The antibody Fv covered a surface made mostly of loops on its target, a discoidin domain-containing protein from the Bacillus cereus group. Acidic residues and a tryptophan lay under the heavy chain (HC), while the light chain (LC) faced an asparagine-rich patch that included short stretches of strand. All structures and outcomes here came from computation, and no affinity was measured.

Target sequence: MKVSTNSEESSQVEDLASHAIDGNPDTLWHSKWSEQNQYPYSLTLEMDEMQTITQVAYLPRQDSEENGRILQYNIYTSVDGLTFEKVSSGTWENNSDKKTATFAPVSAKYVKLAVLNGVNGFASAAEVDILGY

Starting Fv: VH: DVQLQESGPSLVKPSQTLSLTCSVTGDSVSKRWWSWIRKFPGNRLEYMGFVSYRGLGVYNPSLKSRISITRDTSKNQYYLDLNSVTTEDTATYYCANLSLVYWGQGTLVTVSA VL: DIVLTQSPATLSVTPGNSVSLSCRASQSIYTSLHWYQQKSHESPRLLIKYASTLESGIPSRFSGSGSGTDFTLSINSVETEDFGMYFCQQSLQQPFTFGGGTKLEIK

Modelled complex:
């Protein structure tokens, strides 16, 4: 699985998008904080092959900090990485508990988690997982 | 029990640099993000900027050419420097954490000839 | 910058009555709106975070509601210690901005 983002604090090795898919809850992706924020922020996950998916799971940062906890989100999917269709939108509570977005089964190779609002104007994630059949 | 306390001069002359210190107890200055806010006469609040957990200052664009927010982790303090002040900078200055939950008691700074 | 407009500017109330304070945002801020109380000679005190979540240690007579652009702080059965200034603050976009405040005073 590969990940890309439109925003990360690249001056800090601890804040890279790859940390959202490394299976380590002690590492995190953080949107670029050295500049004025501009939503939406996104992570795009490319799976190794087309899959039927039903859920995205989001693990917020697990340190004592709250910056960038995702509050409002959209989920998009794509078969080709070019045309994305929204499959879910919603809100998550501001705490460190694992969150989920569930949607009707869809065939996709790409999943985009779009952040519309996060704590203090940022976005962050310890882990993002894709679940399905 | 995080506590913040502002210190510095109460009177600054126009064109000088306003310099304030925030002393932090009950937490490490290096672990969090820290802000400066000011309240003008007439109850208008302005967010001035923050210093990140890595020590980088990020500022309100309205102040960017005049403001610096820095820290000293060995003293557990962070600082505000505001250059080229005018009487319009007269305000009560507060230090706070980034989420604006913990606030200092505030210090009135008057800019006057 | 996101502009927050508070109304009324001043609200006179007899203790024991209930009041509502308004904050309007110039664009949608979802639920990223926070309410503060500031009494004379004190620093601001967080009351409500994220539109409706009561901060720990704040009396339950305070409540918040709204989303998007229109937000309300409600105080049920105002007590004498509640008089002072009330500010809203948004955290959707940096720089953070505050409303102009509502002064709650004894009638």
């Amino acid at each position: 699985m590969k990940v890309s983002t439109n925003s990360e604090e690249s001056s800090q090795v601890e804040d890279l998008a790859s940390h959202a898919i490394d299976g380590n809850p002690d590492t995190l992706w953080h949107s670029k904080w050295s500049e004025q924020n501009q939503y939406p922020y996104s992570l795009t996950l490319e799976m190794d092959e087309m899959q039927t998916i039903t859920q995205v799971a989001y693990l917020p940062r697990q340190d004592s900090e709250e910056n960038g906890r995702i509050l409002q989100y959209n989920i998009y999917t794509s078969v080709d990485g070019l045309t994305f269709e929204k499959v879910s939108s919603g809100t998550w509570e501001n705490n460190s508990d694992k969150k989920t977005a569930t949607f009707a089964p869809v065939s996709a190779k790409y999943v985009k988690l779009a952040v519309l609002n996060g704590v203090n104007g940022f976005a962050s994630a310890a882990e993002v997982d894709i679940l399905g059949y | 029990d995080v506590q913040l306390q502002e210190s510095g001069p109460s009177l600054v002359k126009p064109s000088q640099t306003l310099s304030l210190t925030c002393s932090v107890t009950g937490d490490s200055v290096s672990k969090r993000w820290w802000s400066w806010i000011r309240k003008f006469p007439g109850n208008r609040l302005e967010y001035m900027g923050f210093v990140s957990y890595r020590g980088l200052g990020v500022y309100n664009p309205s102040l960017k050419s005049r403001i610096s927010i820095t820290r000293d982790t060995s003293k557990n303090q962070y600082y505000l420097d505001l250059n080229s002040v005018t009487t319009e900078d007269t305000a009560t200055y507060y230090c706070a954490n980034l989420s604006l939950v913990y606030w200092g008691q505030g210090t009135l700074v008057t800019v006057s000839a | 910058d996101i502009v927050l407009t508070q109304s009324p500017a001043t609200l006179s109330v007899t203790p024991g009555n209930s009041v509502s304070l308004s904050c309007r945002a110039s664009q949608s801020i979802y639920t990223s709106l926070h309410w503060y109380q500031q009494k004379s000679h004190e620093s601001p005190r967080l009351l409500i975070k994220y539109a409706s979540t009561l901060e720990s240690g704040i009396p339950s007579r305070f409540s918040g509601s709204g989303s998007g652009t229109d937000f309300t702080l409600s105080i049920n059965s105002v007590e004498t210690e509640d008089f002072g200034m009330y500010f809203c603050q948004q955290s959707l976009q940096q720089p953070f901005t505050f409303g102009g405040g509502t002064k709650l005073e004894i009638k």

Numbering runs sequentially along each chain. Binder residues carry HC or LC, so HC W33 and target W33 are different tryptophans. Each design was made from the best one so far, called the reference, and compared with it.

Here is what HC S52D + LC L92Y did to the starting binder: it raised predicted affinity. In CDR-H2, serine had simply rested against target W33, whereas aspartate also hydrogen-bonded to it. In CDR-L3, tyrosine kept leucine's contacts, packing on target Y39 and N117 with a backbone hydrogen bond to target N37. HC R54 lost its packing on target Q12. The new bond or the broader ring may have helped, and both mutations entered the reference.

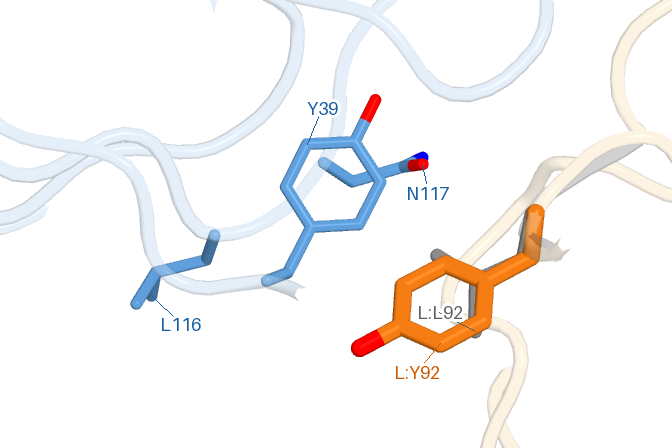
LC L92Y beside target Y39, L116 and N117, with the old side chain gray, the new one orange and target residues blue. These views use one predicted model apiece and draw its polar contacts as dashes; the text goes by what most predictions agree on, which may be fewer bonds.

What HC R54Y + HC V101S did, basically, was boost predicted binding. The CDR-H2 arginine had lain against target V13 and W33; tyrosine kept both and added target Q12, although HC Y53 slipped off target W33. HC 101, in CDR-H3, made no lasting contact as either residue. The ring's wider packing was a plausible cause, but it was not tested alone. Both mutations were carried forward.

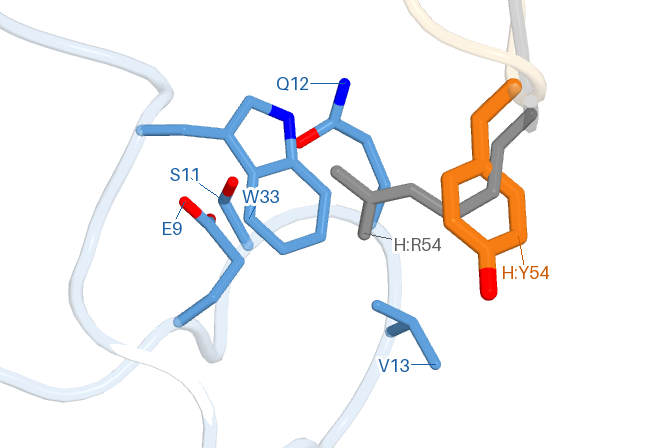
HC R54Y with target E9, S11, Q12, V13 and W33.

When LC Y30K + LC F96W was applied, predicted binding went down sharply. The CDR-L1 tyrosine had covered target Q72, L116 and N117, and the CDR-L3 phenylalanine had rested on target N120. The variant could not be placed reliably on the target, so its contacts were unknown. Lysine lacks a flat packing face and tryptophan needs extra room, so either might have been responsible. The reference stood.

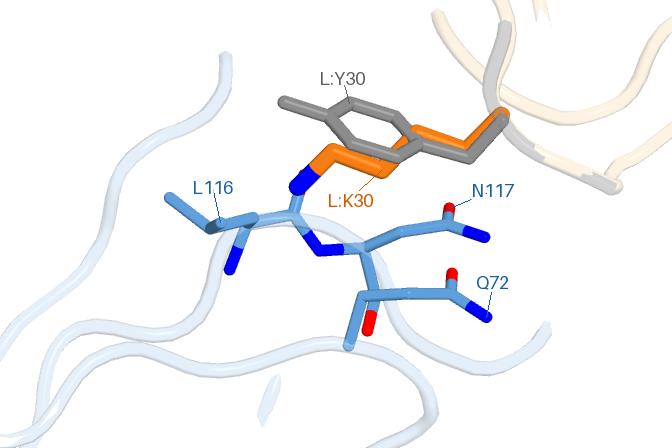
LC Y30K, laid onto the earlier design's pose, with target Q72, L116 and N117.

With LC I29T + LC F96N, modelled binding came out weaker than for the reference. LC 29, in CDR-L1, only grazed target N117 before and after. Asparagine at LC 96 gave up the ring's packing on target N120 and found no stable partner. Added contacts between LC Q94 and target N37 evidently did not compensate. The missing ring was the likelier cause, and neither mutation was kept.

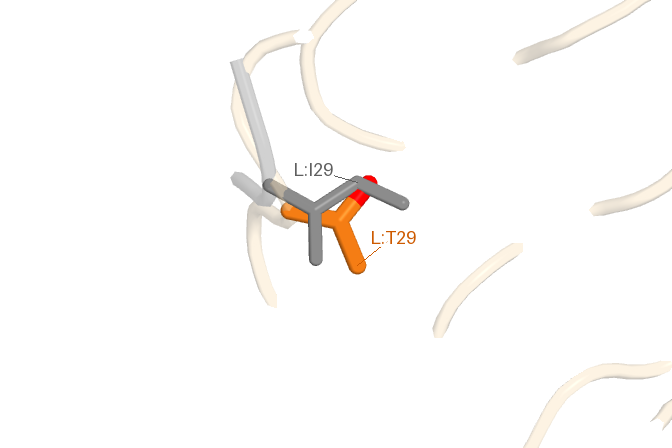
LC I29T, with no target residue near enough to be drawn.

HC Y54R + LC Y30Q on the binder sent predicted binding down against the reference. The restored arginine formed salt bridges with target E14 and D15 but left target V13 and W33. Glutamine hydrogen-bonded to target Q72 and still touched target N117, yet lost the tyrosine's packing on target Q72 and L116. These attractive polar contacts may have been worth less than the rings they replaced, since exposed polar groups are already well served by water. The pair was dropped.

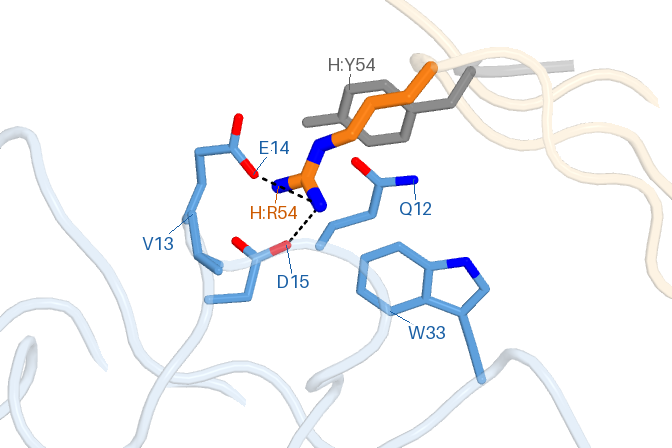
HC Y54R with target Q12, V13, E14, D15 and W33.

Given HC D52T + HC S99D, the model expected improved binding. Threonine kept the packing on target W33 but gave up aspartate's hydrogen bonds to target Q12 and W33. In CDR-H3, serine had bonded to target E66 and N120; aspartate kept only the bond to N120 and brought its negative charge close to target E65 and E66.

Those local changes did not explain the gain. Elsewhere, however, CDR-H1 engaged the acidic loop: HC K31 and HC R32 hydrogen-bonded to target S64, and HC W33 packed on target E65. This shift may have outweighed the repulsion and some lost packing, including HC Y54 on target V13. The design became the reference.

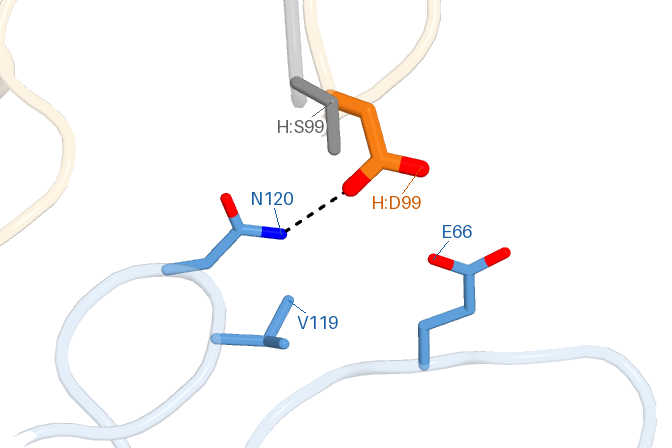
HC S99D with target E66, V119 and N120.

Here is what HC W33Q + HC Y54H did: it lowered predicted affinity. The CDR-H1 tryptophan had spanned target W33, E65, N67 and F122, while glutamine reached only target W33. In this reference, HC Y54 packed on target Q12, E14, D15 and W33 and hydrogen-bonded to D15; histidine touched only target V13. HC F50 and HC Y53 picked up aromatic contacts, apparently too little to replace the lost surface. Both mutations were discarded.

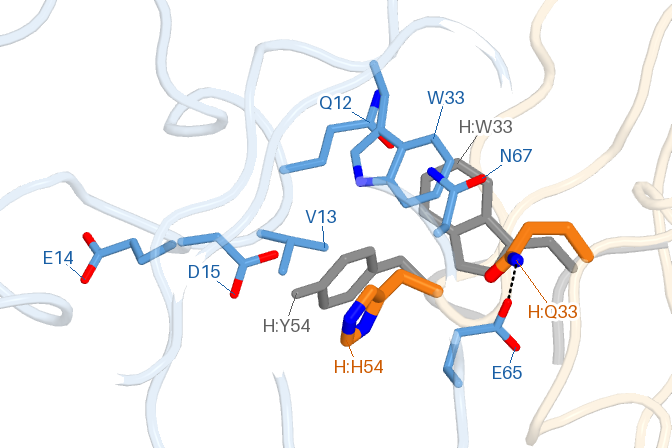
HC W33Q + HC Y54H with target Q12, V13, E14, D15, W33, E65 and N67.

What HC W33T + LC F96Q did was greatly reduce predicted binding. Threonine made a backbone hydrogen bond to target E65 but none of the tryptophan's packing, and glutamine merely brushed target N120. HC F50 again settled against target W33 and F122, while LC Q94 lost target F122. Replacing two central rings with smaller polar groups probably left the interface poorly filled. The reference was unchanged.

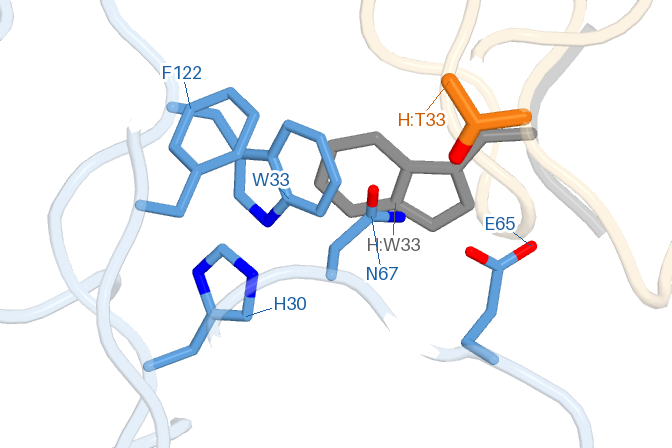
HC W33T with target H30, W33, E65, N67 and F122.

Once HC L98N + LC Y92R was applied, computed binding fell steeply. The CDR-H3 leucine had packed on target N120, whereas asparagine bonded to target N67 instead. Arginine still lay on target Y39 but exchanged the tyrosine's packing on target N117 for hydrogen bonds to N117 and the backbone of target L116. Both mutations traded packing for polar bonds, which may not have repaid the cost of shedding water. Neither was retained.

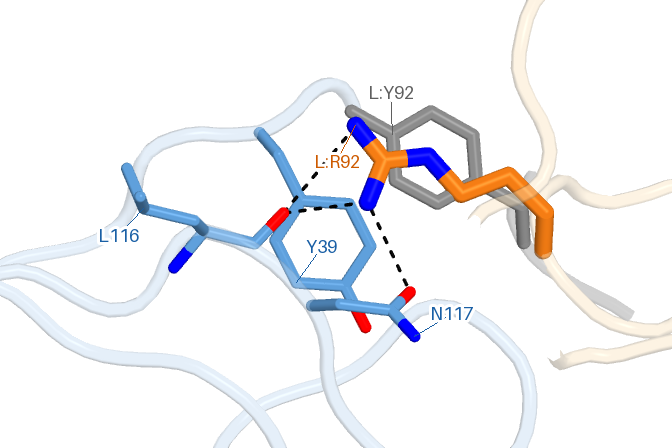
LC Y92R with target Y39, L116 and N117.

With HC Y54F + HC L56M, predicted binding came out weaker than for the reference. Phenylalanine still packed on target Q12, E14 and W33, but without a hydroxyl it lost the hydrogen bond to target D15, along with the packing there. Methionine, also in CDR-H2, met target W33 as leucine had, and LC Q94 came off target F122. The hydroxyl may have mattered, though methionine's greater flexibility could also have carried a cost. The pair was set aside.

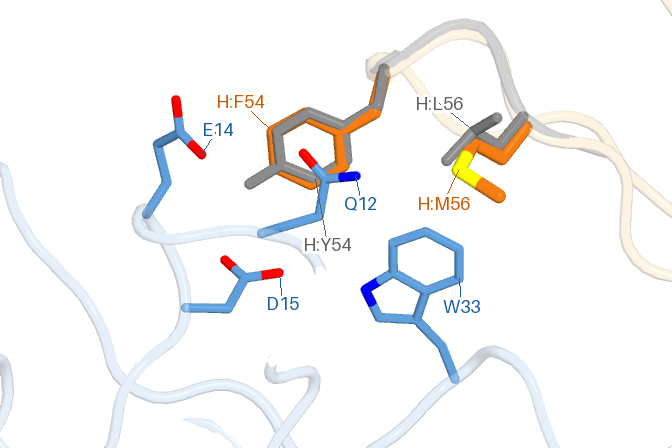
HC Y54F + HC L56M with target Q12, E14, D15 and W33.

HC W33F + HC Y54S on the binder left predicted binding about level with the reference. Phenylalanine held target W33 and F122 while releasing target E65 and N67. Serine replaced all the tyrosine's contacts with a hydrogen bond to target Q12. The CDR-H1 bonds to target S64 disappeared, but HC Y53 gained packing on target W33, HC L56 reached target Q12, and LC T31 bonded to target Q72.

A smaller ring therefore seemed workable at HC 33, and tyrosine was not indispensable at HC 54, perhaps because neighbours compensated. With no gain, the reference stayed.

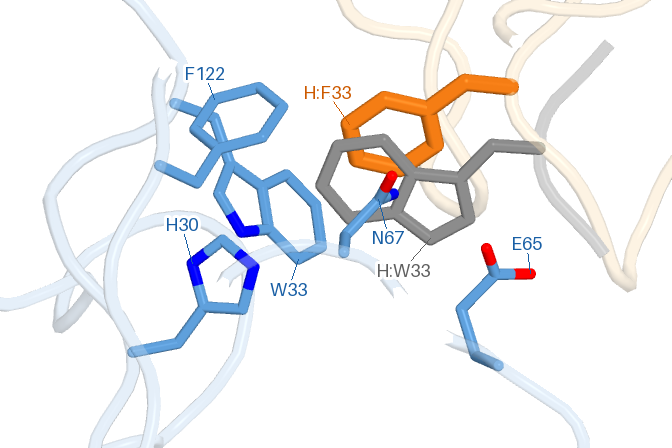
HC W33F with target H30, W33, E65, N67 and F122.

Given HC Y54E + LC P95N, the model expected diminished binding. Glutamate touched only target V13, plausibly because target E14 and D15 repelled it. LC 95, in CDR-L3, remained at the fringe of target Q36, but neighbouring LC Q94 lost its bond to the target N120 backbone. Removing proline may have loosened that loop. Neither mutation went forward.

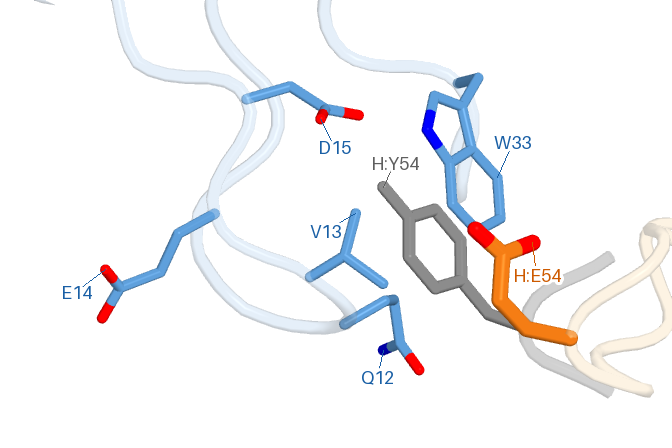
HC Y54E with target Q12, V13, E14, D15 and W33.

Here is what HC F50Y + LC S32G did: it markedly lowered predicted affinity. Either ring at HC 50, in CDR-H2, made only glancing contact with target W33 and F122. Glycine removed the CDR-L1 serine's hydrogen bond to target N117, although LC T31 supplied another. Across the interface, CDR-H1 lost its contacts with target S64 and E65. The local changes hardly accounted for so large a drop, and the reference remained.

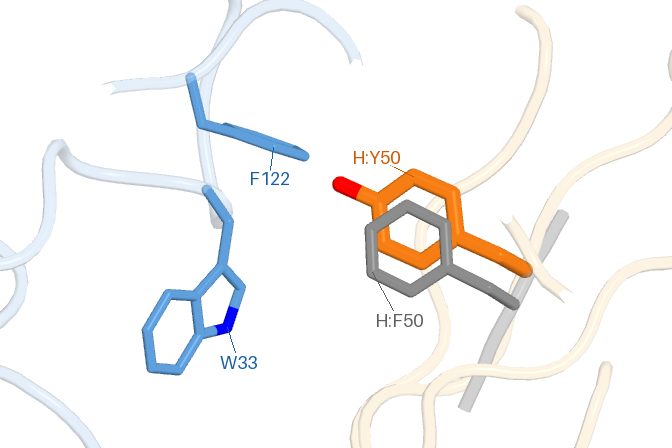
HC F50Y with target W33 and F122.

What HC D99F + LC P95D did was cut predicted binding severely. Phenylalanine removed the like-charge pairing and packed on target E66, but forfeited the hydrogen bond to target N120 that both serine and aspartate had made. LC 95 still only skimmed target Q36. HC K31 lost target S64, and HC W33 lost target E65. A bulky ring may have displaced the acidic loop, though losing the proline could also have contributed. Both were rejected.

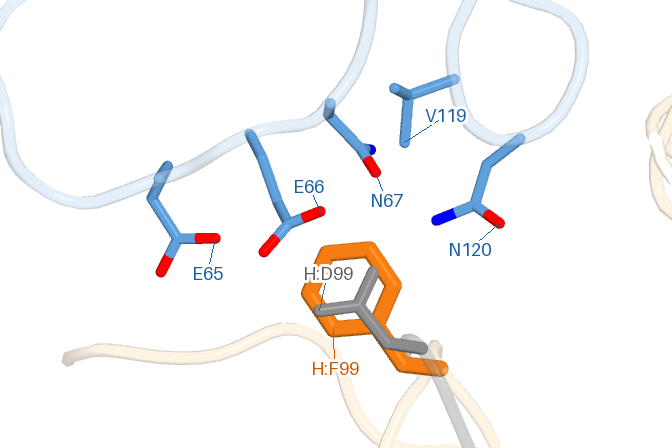
HC D99F with target E65, E66, N67, V119 and N120.

When HC W33V + HC V58Y was applied, modelled binding went down. Valine at HC 33 retained only target W33, losing target E65, N67 and F122. At HC 58, in CDR-H2, tyrosine packed on target E35 instead of target W33, which HC L56 also left. HC F50 and HC Y53 gained aromatic contacts, but hydrophobicity without a ring's reach seemed insufficient at HC 33. The reference was kept.

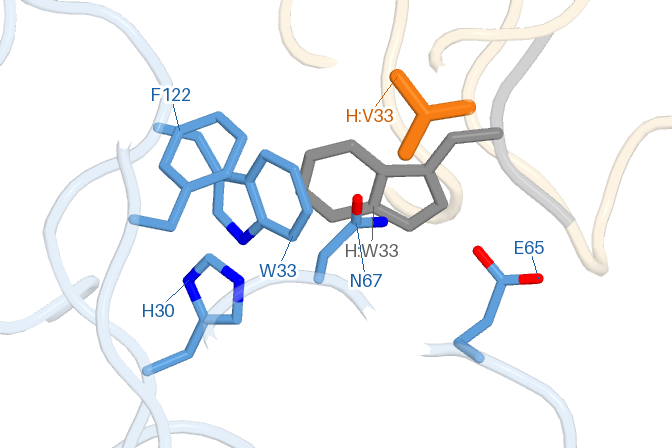
HC W33V with target H30, W33, E65, N67 and F122.

With LC Y92R + LC F96Y, predicted binding came out far weaker than for the reference. Arginine again bonded to target N117 and the L116 backbone at the expense of packing on N117. Tyrosine at LC 96 bonded to the target N120 backbone rather than packing on that residue, and HC Y54 lost its hold on target Q12, E14 and D15. Both designs containing LC R92 fared much worse, which cast suspicion on it without isolating it. This pair was dropped too.

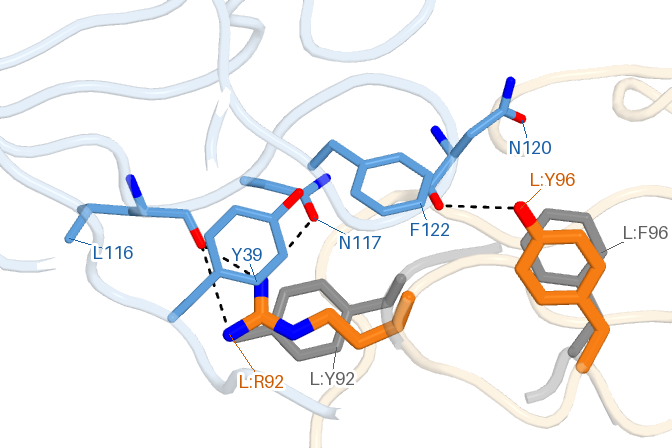
LC Y92R + LC F96Y with target Y39, L116, N117, N120 and F122.

The best design overall was the reference established by HC D52T + HC S99D. Relative to the start it carried HC S52T + HC R54Y + HC S99D + HC V101S + LC L92Y, and it was predicted to bind far better, with a confidently modelled interface.

Final Fv: VH: DVQLQESGPSLVKPSQTLSLTCSVTGDSVSKRWWSWIRKFPGNRLEYMGFVTYYGLGVYNPSLKSRISITRDTSKNQYYLDLNSVTTEDTATYYCANLDLSYWGQGTLVTVSA VL: DIVLTQSPATLSVTPGNSVSLSCRASQSIYTSLHWYQQKSHESPRLLIKYASTLESGIPSRFSGSGSGTDFTLSINSVETEDFGMYFCQQSYQQPFTFGGGTKLEIK

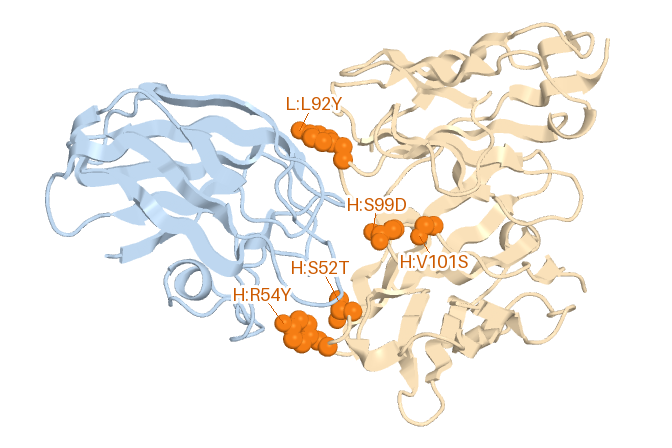
The whole final complex, with the target pale blue, the binder pale orange and side chains that differ from the start as orange spheres.

Because mutations came in pairs, the preferences at single positions remained inferences. The predictions favored an aromatic at HC 33, tryptophan or possibly phenylalanine, against target W33 and F122, with HC T52, L56 and V58 surrounding target W33. At HC 54 they favored tyrosine beside target Q12, E14 and D15, with serine tolerated in one pairing. Around target N120 they favored packing from HC L98 and LC F96 and a small hydrogen-bonding residue at HC 99, even an acidic one. Around target N117 they favored tyrosines at LC 30 and LC 92, with serine at LC 32.

The predictions argued against small or polar replacements for HC W33, charge at HC 54, bulk at HC 99, arginine at LC 92, and replacing LC Y30, P95 or F96. Polar as this surface was, designs that traded broad packing for new hydrogen bonds or salt bridges were usually predicted to bind less well.